Notebook on a nanobody against a RelE/ParE family toxin

The chemical problem here was a mixed surface. The site lies mostly on helices of the target, where greasy side chains (leucine, isoleucine, valine, alanine) sit among charged ones (lysine, glutamate, aspartate), with a little more grease from a nearby strand and loop. A binder has to cover the greasy parts without stranding the charges. The target was a type II toxin-antitoxin system toxin of the RelE/ParE family, from Anaerolineae; such toxins are normally held in check by a partner antitoxin. The binder was a nanobody, a single antibody domain. Structures and binding outcomes alike were computed from predicted interfaces; nothing was measured.

Target sequence: MTTKVNVPPPFLSKLKRLERKYQAVSTEVDNLIARLESDERPGDKIPSVGYDVYKVRLKNPSAGKGKSGGFRVIYYIQLADQVILLTIYSKSQQSDISAEQLRRIIEEYIPPDASE

Starting nanobody sequence: DVQLVESGGGLVQAGGSLRVSCAASGRTFSLKLMGWFRQAPGKEREFVAAINLKGGSTYYADSVKGRFTISRDSAKNTVYLQMNSLKPEDTAVYYCAATNNNFFRLVGLTPLYDYWGQGTQVTVSS

The two are predicted to dock like this:
């Protein structure tokens, strides 16, 4: 089974902004997408969202070891073979995203007709 | 700020060849990907080909693999699309696109590209 990975415009916008500051993010996200397409589900499930959502940590080789670094990607398993990349951030720029914020993001991707 | 200008479109018989060009001007030093999309009447814009301006790697839609070749002339900041074995289904407006981002698994996504040309019409007669 090959998983389809959906990259919505809001995720892509954040990704492009991060790449301008941290060039290595492109390779790390490409690797993550390849793993997801190969049916891997890296990272840890986020509790209390009400949806099957994972947080995965990606390296930031451009940051030194003594600096807070790395990227966080949040993705949603919409179907067994379909994943949506929800958001990405640098840990140095942002604390954890709340379950409520994640729920709101996911509900913007569920079509009103399908969710009724 | 980057400006993209396409040229070389026209009318060609099925089975024929045509080469379209895209000249980039402005702040081109930071560009990492350039590519081509096309849009037929009543259809959504679709990916055709892209080239990584740093490493030269090329990417193609399945529908054009083996028939189309993307290339570049870095001295002129120009990207070319050589289209061979043209079919009526290749009829479309061909748009040049460029971005400062290099996400090779995402080259087919329209929102990746920050800069767009005005398009050049390619018409393949049967």
């Amino acid at each position: 089974m090959t998983t389809k990975v959906n990259v919505p415009p809001p995720f892509l916008s954040k990704l492009k902004r991060l790449e301008r500051k941290y060039q290595a993010v492109s390779t790390e996200v490409d690797n993550l997408i390849a793993r997801l397409e190969s049916d891997e589900r890296p990272g840890d499930k986020i509790p209390s969202v009400g949806y099957d959502v994972y947080k995965v940590r990606l390296k930031n080789p451009s940051a030194g070891k003594g600096k807070s670094g790395g990227f966080r990607v949040i993705y949603y398993i919409q179907l067994a073979d379909q994943v949506i990349l929800l958001t990405i951030y640098s840990k140095s720029q942002q604390s954890d995203i709340s379950a409520e914020q994640l729920r709101r993001i996911i509900e913007e991707y569920i079509p009103p007709d399908a969710s009724e | 700020d980057v400006q993209l200008v396409e040229s070389g479109g026209g009318l060609v018989q099925a089975g024929g060849s045509l080469r379209v060009s895209c000249a980039a001007s402005g702040r081109t030093f930071s560009l990492k990907l350039m590519g081509w999309f096309r849009q037929a009447p009543g259809k959504e814009r679709e990916f055709v080909a892209a080239i990584n301006l740093k490493g030269g790697s090329t990417y193609y839609a399945d529908s054009v693999k083996g028939r189309f070749t993307i290339s570049r002339d870095s001295a002129k900041n120009t990207v070319y699309l050589q289209m061979n074995s043209l079919k009526p289904e290749d009829t479309a407006v061909y748009y040049c696109a460029a971005t400062n981002n290099n996400f090779f698994r995402l080259v087919g996504l329209t929102p990746l590209y920050d800069y767009w040309g005005q398009g050049t019409q390619v018409t393949v007669s049967s």

Residues are numbered sequentially along each chain. In the starting model, most of the contact came from the nanobody's third binding loop. There Phe103, Leu106, Leu109, Pro111 and Leu112 met greasy target residues, while Arg105 and Asp114 paired with the target's Glu37 and Lys16. Each trial below was made on the running best, which at first was this starting design.

Trial 1. Swapped into the running best, tyrosine in place of Leu112 was predicted to impair binding, so the running best stood. Leu112, late in the third loop, had packed against the target's Leu12, and its backbone had hydrogen-bonded to Lys16. The model gave no trustworthy placement for the tyrosine. A bulkier, ring-bearing side chain may simply have suited leucine's place poorly.

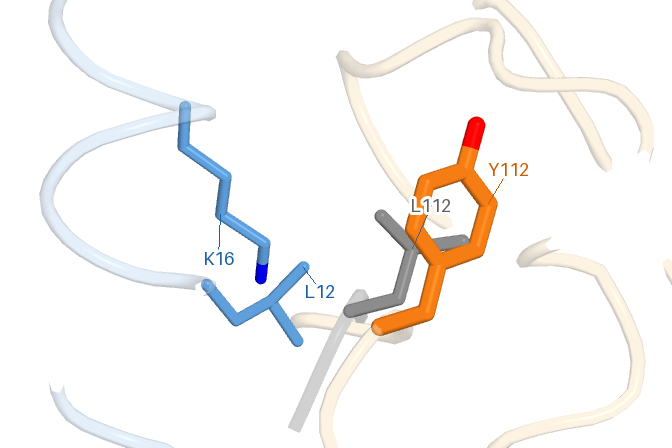
Tyrosine in place of Leu112, with the old side chain in gray, the new one in orange and the target's Leu12 and Lys16 in blue. Throughout, dashed lines are the polar contacts of just the one model drawn; some don't hold up in repeat predictions, and the text doesn't count them.

Trial 2. Given asparagine in place of Leu112, the model expected diminished binding, and the swap was dropped. The same leucine contacts with the target's Leu12 and Lys16 were at stake, and again the new residue could not be placed reliably. Asparagine is polar, so it was probably a poor substitute beside a greasy leucine.

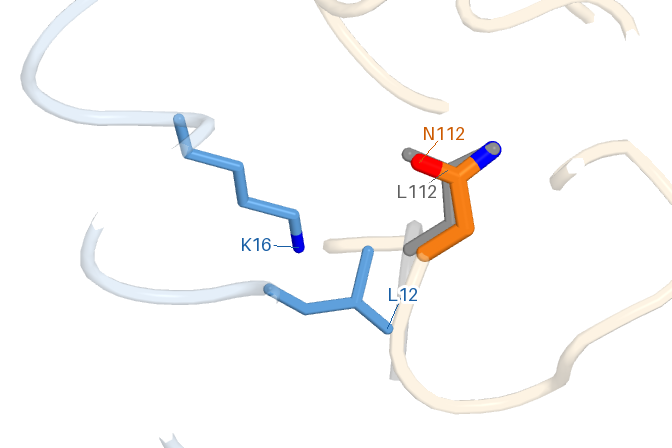
Asparagine in place of Leu112, near the target's Leu12 and Lys16.

Trial 3. Logged: tyrosine in place of Asn100. Predicted affinity for the target: maintained, with no gain to carry forward. Asn100, early in the third loop, had only grazed the target's Glu19, and the tyrosine did no more. A side chain with so little contact probably had little to lose or to offer.

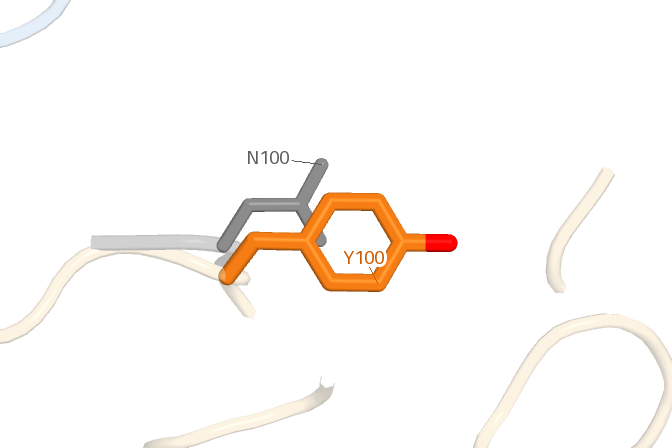
Tyrosine in place of Asn100, with no target residue close enough to be drawn.

Trial 4. The likely effect of serine in place of Leu112 was weaker predicted binding, and the running best was kept. Leucine's packing on the target's Leu12 was once more the contact at risk, and the serine had no dependable pose. Being small and polar, serine could hardly have filled the same greasy role.

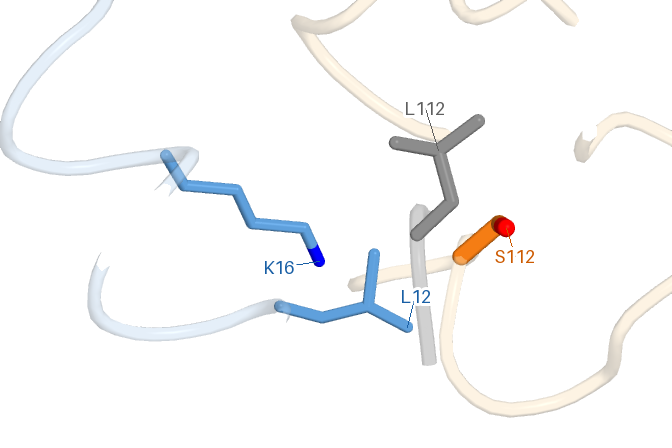
Serine in place of Leu112, near the target's Leu12 and Lys16.

Trial 5. With two swaps introduced together, valine in place of Arg105 and glutamate in place of Leu112, the binder became a weaker one by prediction, and neither was kept. Arg105, mid-loop, had formed a salt bridge with the target's Glu37, hydrogen-bonded to the backbone of Asp30, and packed on Asp30, Ile33 and Ala34. Neither new residue was placed with confidence. Valine carries no charge to answer Glu37, which may have contributed, but the pair cannot be separated.

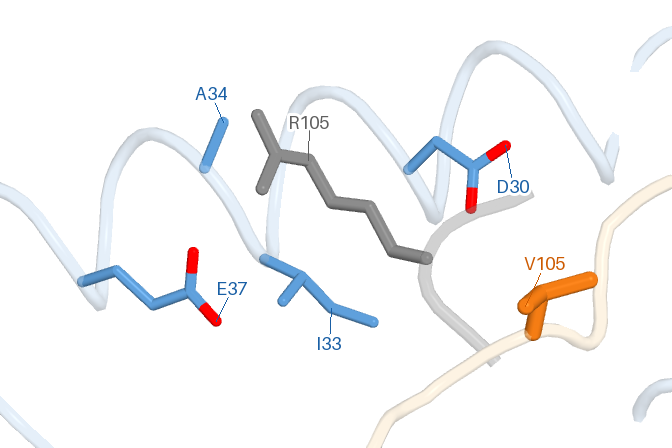
Valine in place of Arg105, laid onto the earlier design's pose, with the target's Asp30, Ile33, Ala34 and Glu37.

Trial 6. The verdict on methionine in place of Leu106 was reduced predicted binding, so leucine stayed. Leu106 had packed on the target's Val7 and Ile33, linking the loop to the helix. Methionine is greasy too, and since its position was uncertain, the contacts do not explain the loss.

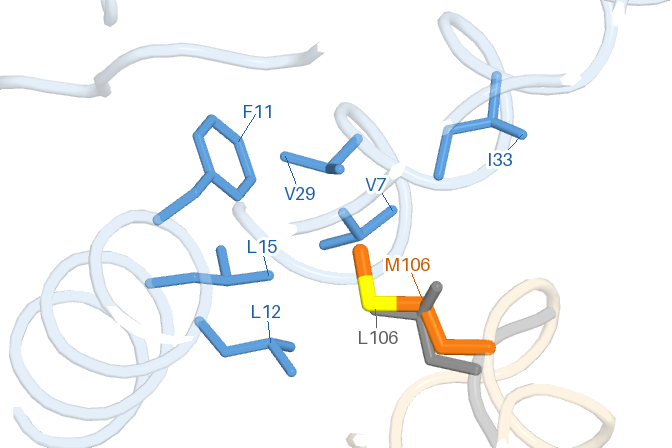
Methionine in place of Leu106, among the target's Val7, Phe11, Leu12, Leu15, Val29 and Ile33.

Trial 7. Swapped into the running best, serine in place of Asn101 was predicted to boost binding, and it was carried forward. Asn101 had hydrogen-bonded to the target's Glu19 and packed on Lys16. Serine kept the bond to Glu19 and gave up the packing. Perhaps a smaller polar side chain met the glutamate at less cost.

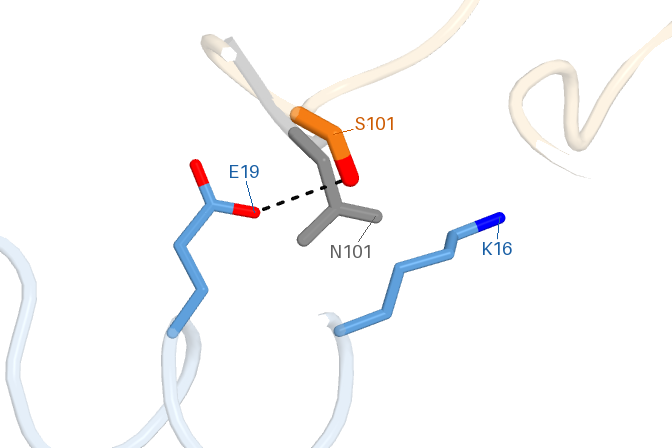
Serine in place of Asn101, beside the target's Lys16 and Glu19.

Trial 8. Given valine in place of Leu109, the model expected diminished binding, and the running best, now with Ser101, was unchanged. Leu109 had packed on the target's Val7. Valine only skimmed Val7 and Leu12. It is the shorter side chain, which probably left the greasy contact underfilled.

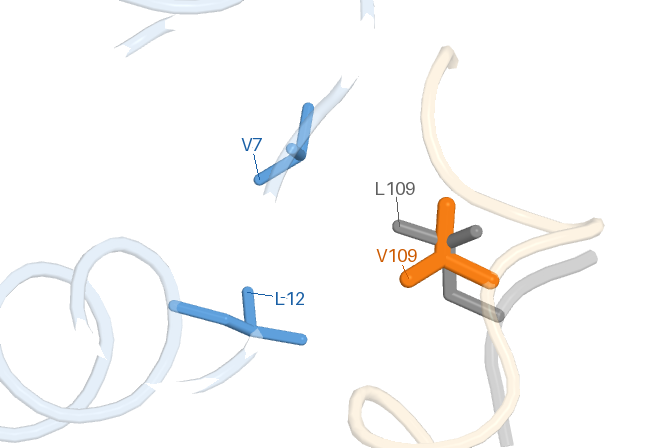
Valine in place of Leu109, near the target's Val7 and Leu12.

Trial 9. Logged: serine in place of Phe104. Predicted affinity for the target: improved, and the swap was carried forward. Phe104 had reached the target's Asp30 through a backbone hydrogen bond. Serine kept that bond and added one from its side chain to the same aspartate. A small polar group probably suited a charged neighbor better than an aromatic ring did.

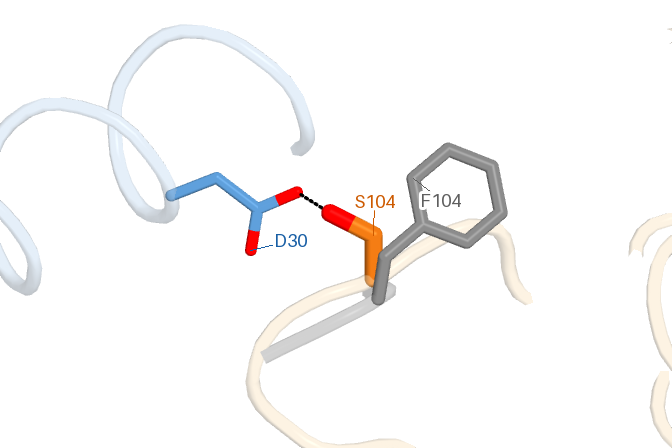
Serine in place of Phe104, beside the target's Asp30.

Trial 10. The likely effect of leucine in place of Asn100 was predicted binding neither stronger nor weaker, so asparagine stayed. As before, residue 100 made only glancing contact with the target's Glu19. Leu109 of the binder picked up packing on the target's Leu12, yet the prediction hardly moved. The position again looked peripheral.

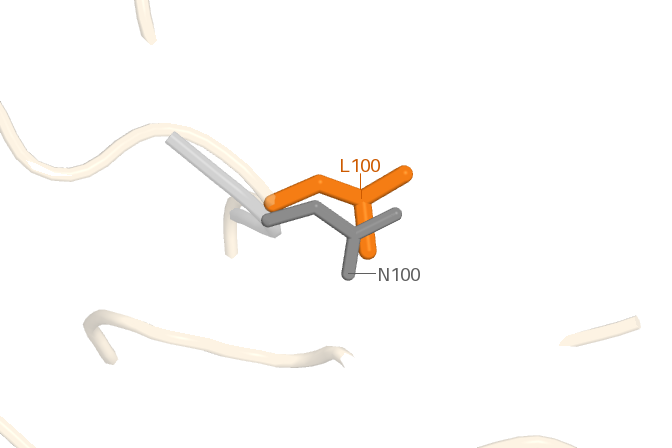
Leucine in place of Asn100, with no target residue close enough to be drawn.

Trial 11. With asparagine in place of Ser101 and lysine in place of Arg105, the binder became a weaker one by prediction, and both were dropped. Asparagine kept the hydrogen bond to the target's Glu19 and packed on Lys16 and Glu19. Lysine kept arginine's contacts, including the salt bridge with Glu37. Elsewhere, Leu109 gained packing on the target's Leu12 while Phe103 lost packing on Val25. Trial 7 had already favored serine over asparagine, which may account for part of this; lysine's own share stays unknown.

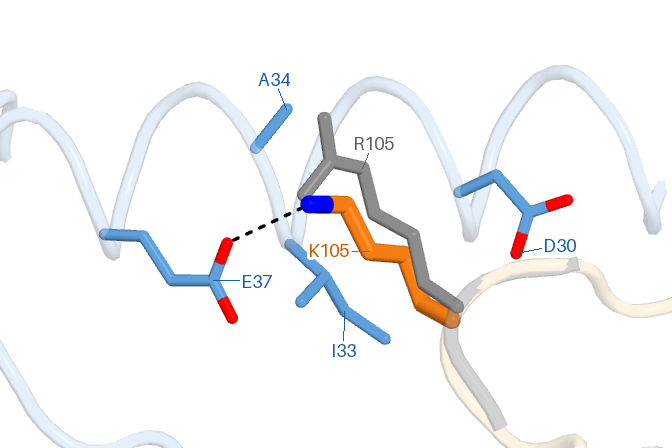
Lysine in place of Arg105, with the target's Asp30, Ile33, Ala34 and Glu37.

Trial 12. The verdict on leucine in place of Ser101 together with tyrosine in place of Arg105 was greatly reduced predicted binding, and the running best stood. Leucine packed on the target's Lys16 and Glu19 but lost the hydrogen bond to Glu19. Tyrosine packed on Asp30, Ile33, Ala34 and Glu37 but lost the salt bridge. Backbone bonds from Asn102 to Glu19 and from Leu112 to Lys16 also went, as did Phe103's packing on Val25. Giving up polar and charged partners for bulk probably hurt, though the two swaps cannot be told apart.

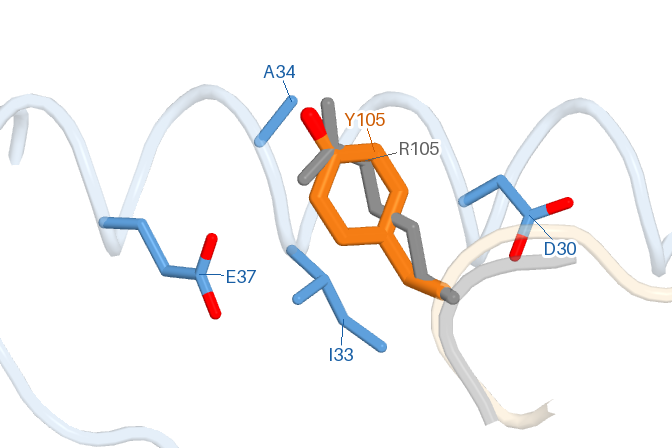
Tyrosine in place of Arg105, with the target's Asp30, Ile33, Ala34 and Glu37.

Trial 13. Swapped into the running best, the pair of proline in place of Leu106 and phenylalanine in place of Leu112 was predicted to impair binding severely, and neither was kept. Leu106 had packed on the target's Val7 and Ile33, and Leu112 on Leu12. The model could settle neither replacement. Proline is rigid and may have disturbed the loop, but the damage cannot be assigned to one swap.

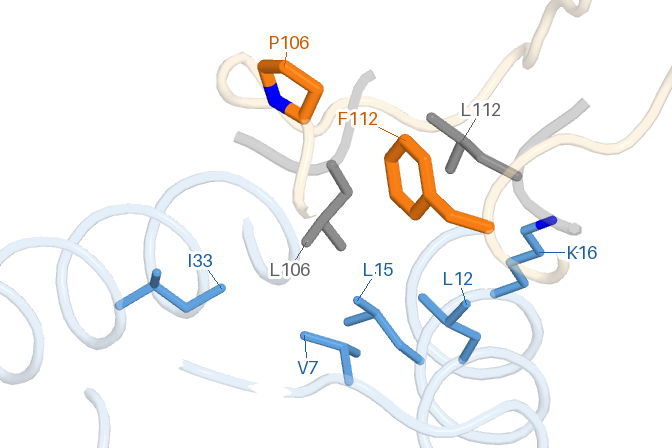
Proline in place of Leu106 and phenylalanine in place of Leu112, near the target's Val7, Leu12, Leu15, Lys16 and Ile33.

Trial 14. Given tyrosine in place of Gly108 and glycine in place of Pro111, the model expected improved binding, and both were carried forward. Gly108 had made no steady contact; tyrosine brushed the target's Val5 and Val7. Glycine kept residue 111's backbone bond to Lys16 but lost proline's packing on Leu12. Ser104's side-chain bond to Asp30 was also lost. These contacts do not explain the gain, and the credit cannot be divided.

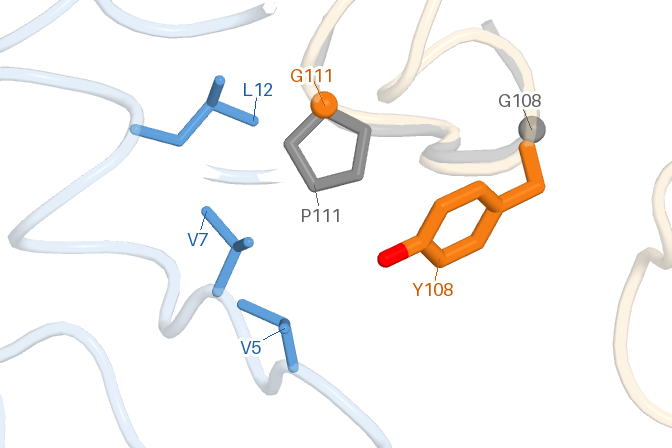
Glycine in place of Pro111 and tyrosine in place of Gly108, near the target's Val5, Val7 and Leu12.

Trial 15. Logged: methionine in place of both Leu106 and Leu112. Predicted affinity for the target: maintained, so the leucines stayed. Met106 left Val7 but packed on the target's Leu15, Val29, Asp30 and Ile33. Met112 kept the backbone bond to Lys16 and packed on Leu12 and Leu15. Nearby, Asn102's backbone bond moved from Glu19 to Thr27, Phe103 exchanged Leu15 and Glu19 for Asp30, and Ser104 regained its side-chain bond to Asp30. Gains and losses may roughly have cancelled.

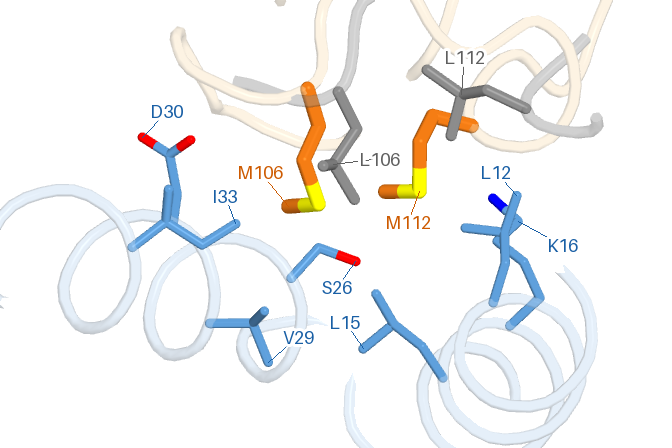
Methionine in place of Leu106 and Leu112, among the target's Leu12, Leu15, Lys16, Ser26, Val29, Asp30 and Ile33.

Trial 16. The likely effect of tryptophan in place of Arg105 was weaker predicted binding, and arginine was retained. Tryptophan packed on the target's Asp30, Ile33, Ala34 and Glu37, and its backbone bonded to Asp30. What it lacked was the salt bridge with Glu37. Here the swap stood alone, and the missing positive charge is the likeliest reason.

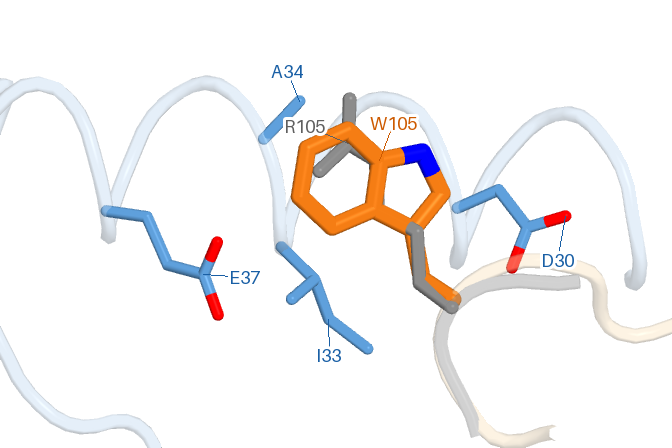
Tryptophan in place of Arg105, with the target's Asp30, Ile33, Ala34 and Glu37.

Trial 17. With alanine in place of Ser101 and leucine in place of Phe103, the binder became a far weaker one by prediction, and both were dropped. Alanine packed on the target's Lys16 but lost the hydrogen bond to Glu19. Leucine held Leu15 and Ser26 but lost phenylalanine's packing on Glu19 and Val25. Ser104's backbone bond to Asp30 and Leu106's packing on Ile33 went too. Both new side chains offered less than the old, yet their shares remain unseparated.

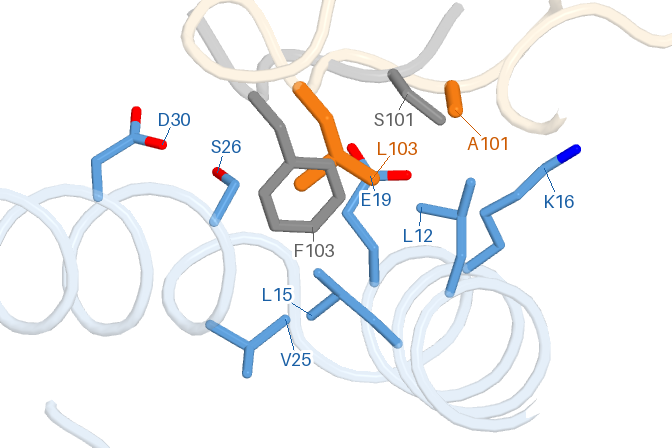
Leucine in place of Phe103 and alanine in place of Ser101, among the target's Leu12, Leu15, Lys16, Glu19, Val25, Ser26 and Asp30.

Trial 18. The verdict on tyrosine in place of Leu109 was reduced predicted binding, and leucine kept its place. Tyrosine still packed on the target's Val7, and its side chain hydrogen-bonded to the backbone of Val5 and Val7. On contacts alone it looked richer, so they do not explain the loss.

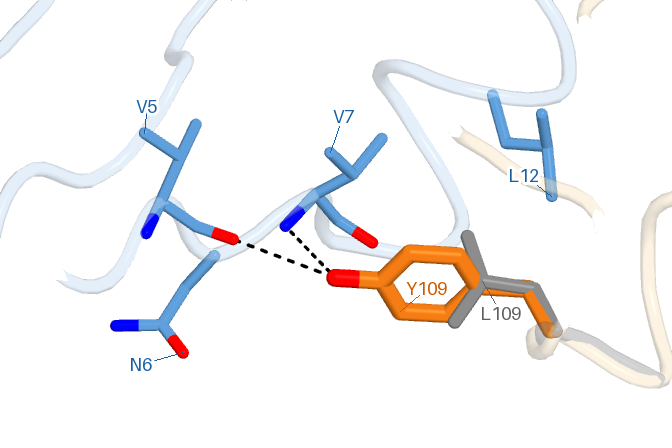
Tyrosine in place of Leu109, near the target's Val5, Asn6, Val7 and Leu12.

The overall best was therefore the design from trial 14, carrying Ser101, Ser104, Tyr108 and Gly111. It was predicted to bind far better than the starting nanobody.

Final nanobody sequence: DVQLVESGGGLVQAGGSLRVSCAASGRTFSLKLMGWFRQAPGKEREFVAAINLKGGSTYYADSVKGRFTISRDSAKNTVYLQMNSLKPEDTAVYYCAATNSNFSRLVYLTGLYDYWGQGTQVTVSS

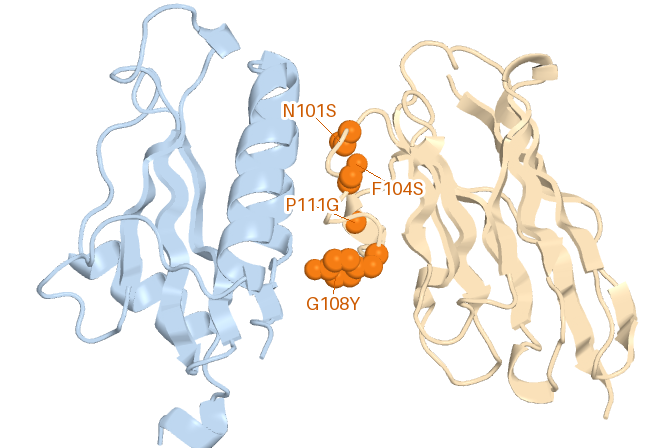
The whole final complex, with the target in pale blue, the binder in pale orange and the side chains that differ from the start as orange spheres.

Taken together, the predictions favor a third loop that matches each patch of this target in kind. Facing Glu19, position 101 wants a small side chain that can hydrogen-bond: serine was favored over asparagine, and the pairs that put leucine or alanine there fared far worse. Facing Asp30, position 104 did better with serine than with phenylalanine. Position 105 wants arginine, whose charge meets Glu37 while its length packs on Ile33 and Ala34; tryptophan alone was worse, and lysine was tested only alongside another swap.

The greasy positions were less forgiving than they look. Position 109 favored leucine over both shorter valine and larger tyrosine against Val7. Position 112 favored leucine over tyrosine, asparagine and serine, and position 106 favored leucine over methionine, although methionine at both 106 and 112 was tolerated in the later design. Phenylalanine at 103 covers Leu15 and Val25 and seems worth keeping, though its only replacement came with a second swap. Tyrosine at 108 with glycine at 111 helped as a pair, for reasons the contacts leave open. Position 100 hardly mattered.

What to avoid, on these predictions, is trading the partners of Glu19 or Glu37 for bare bulk, putting small polar residues at 112, and judging a swap by its number of contacts alone.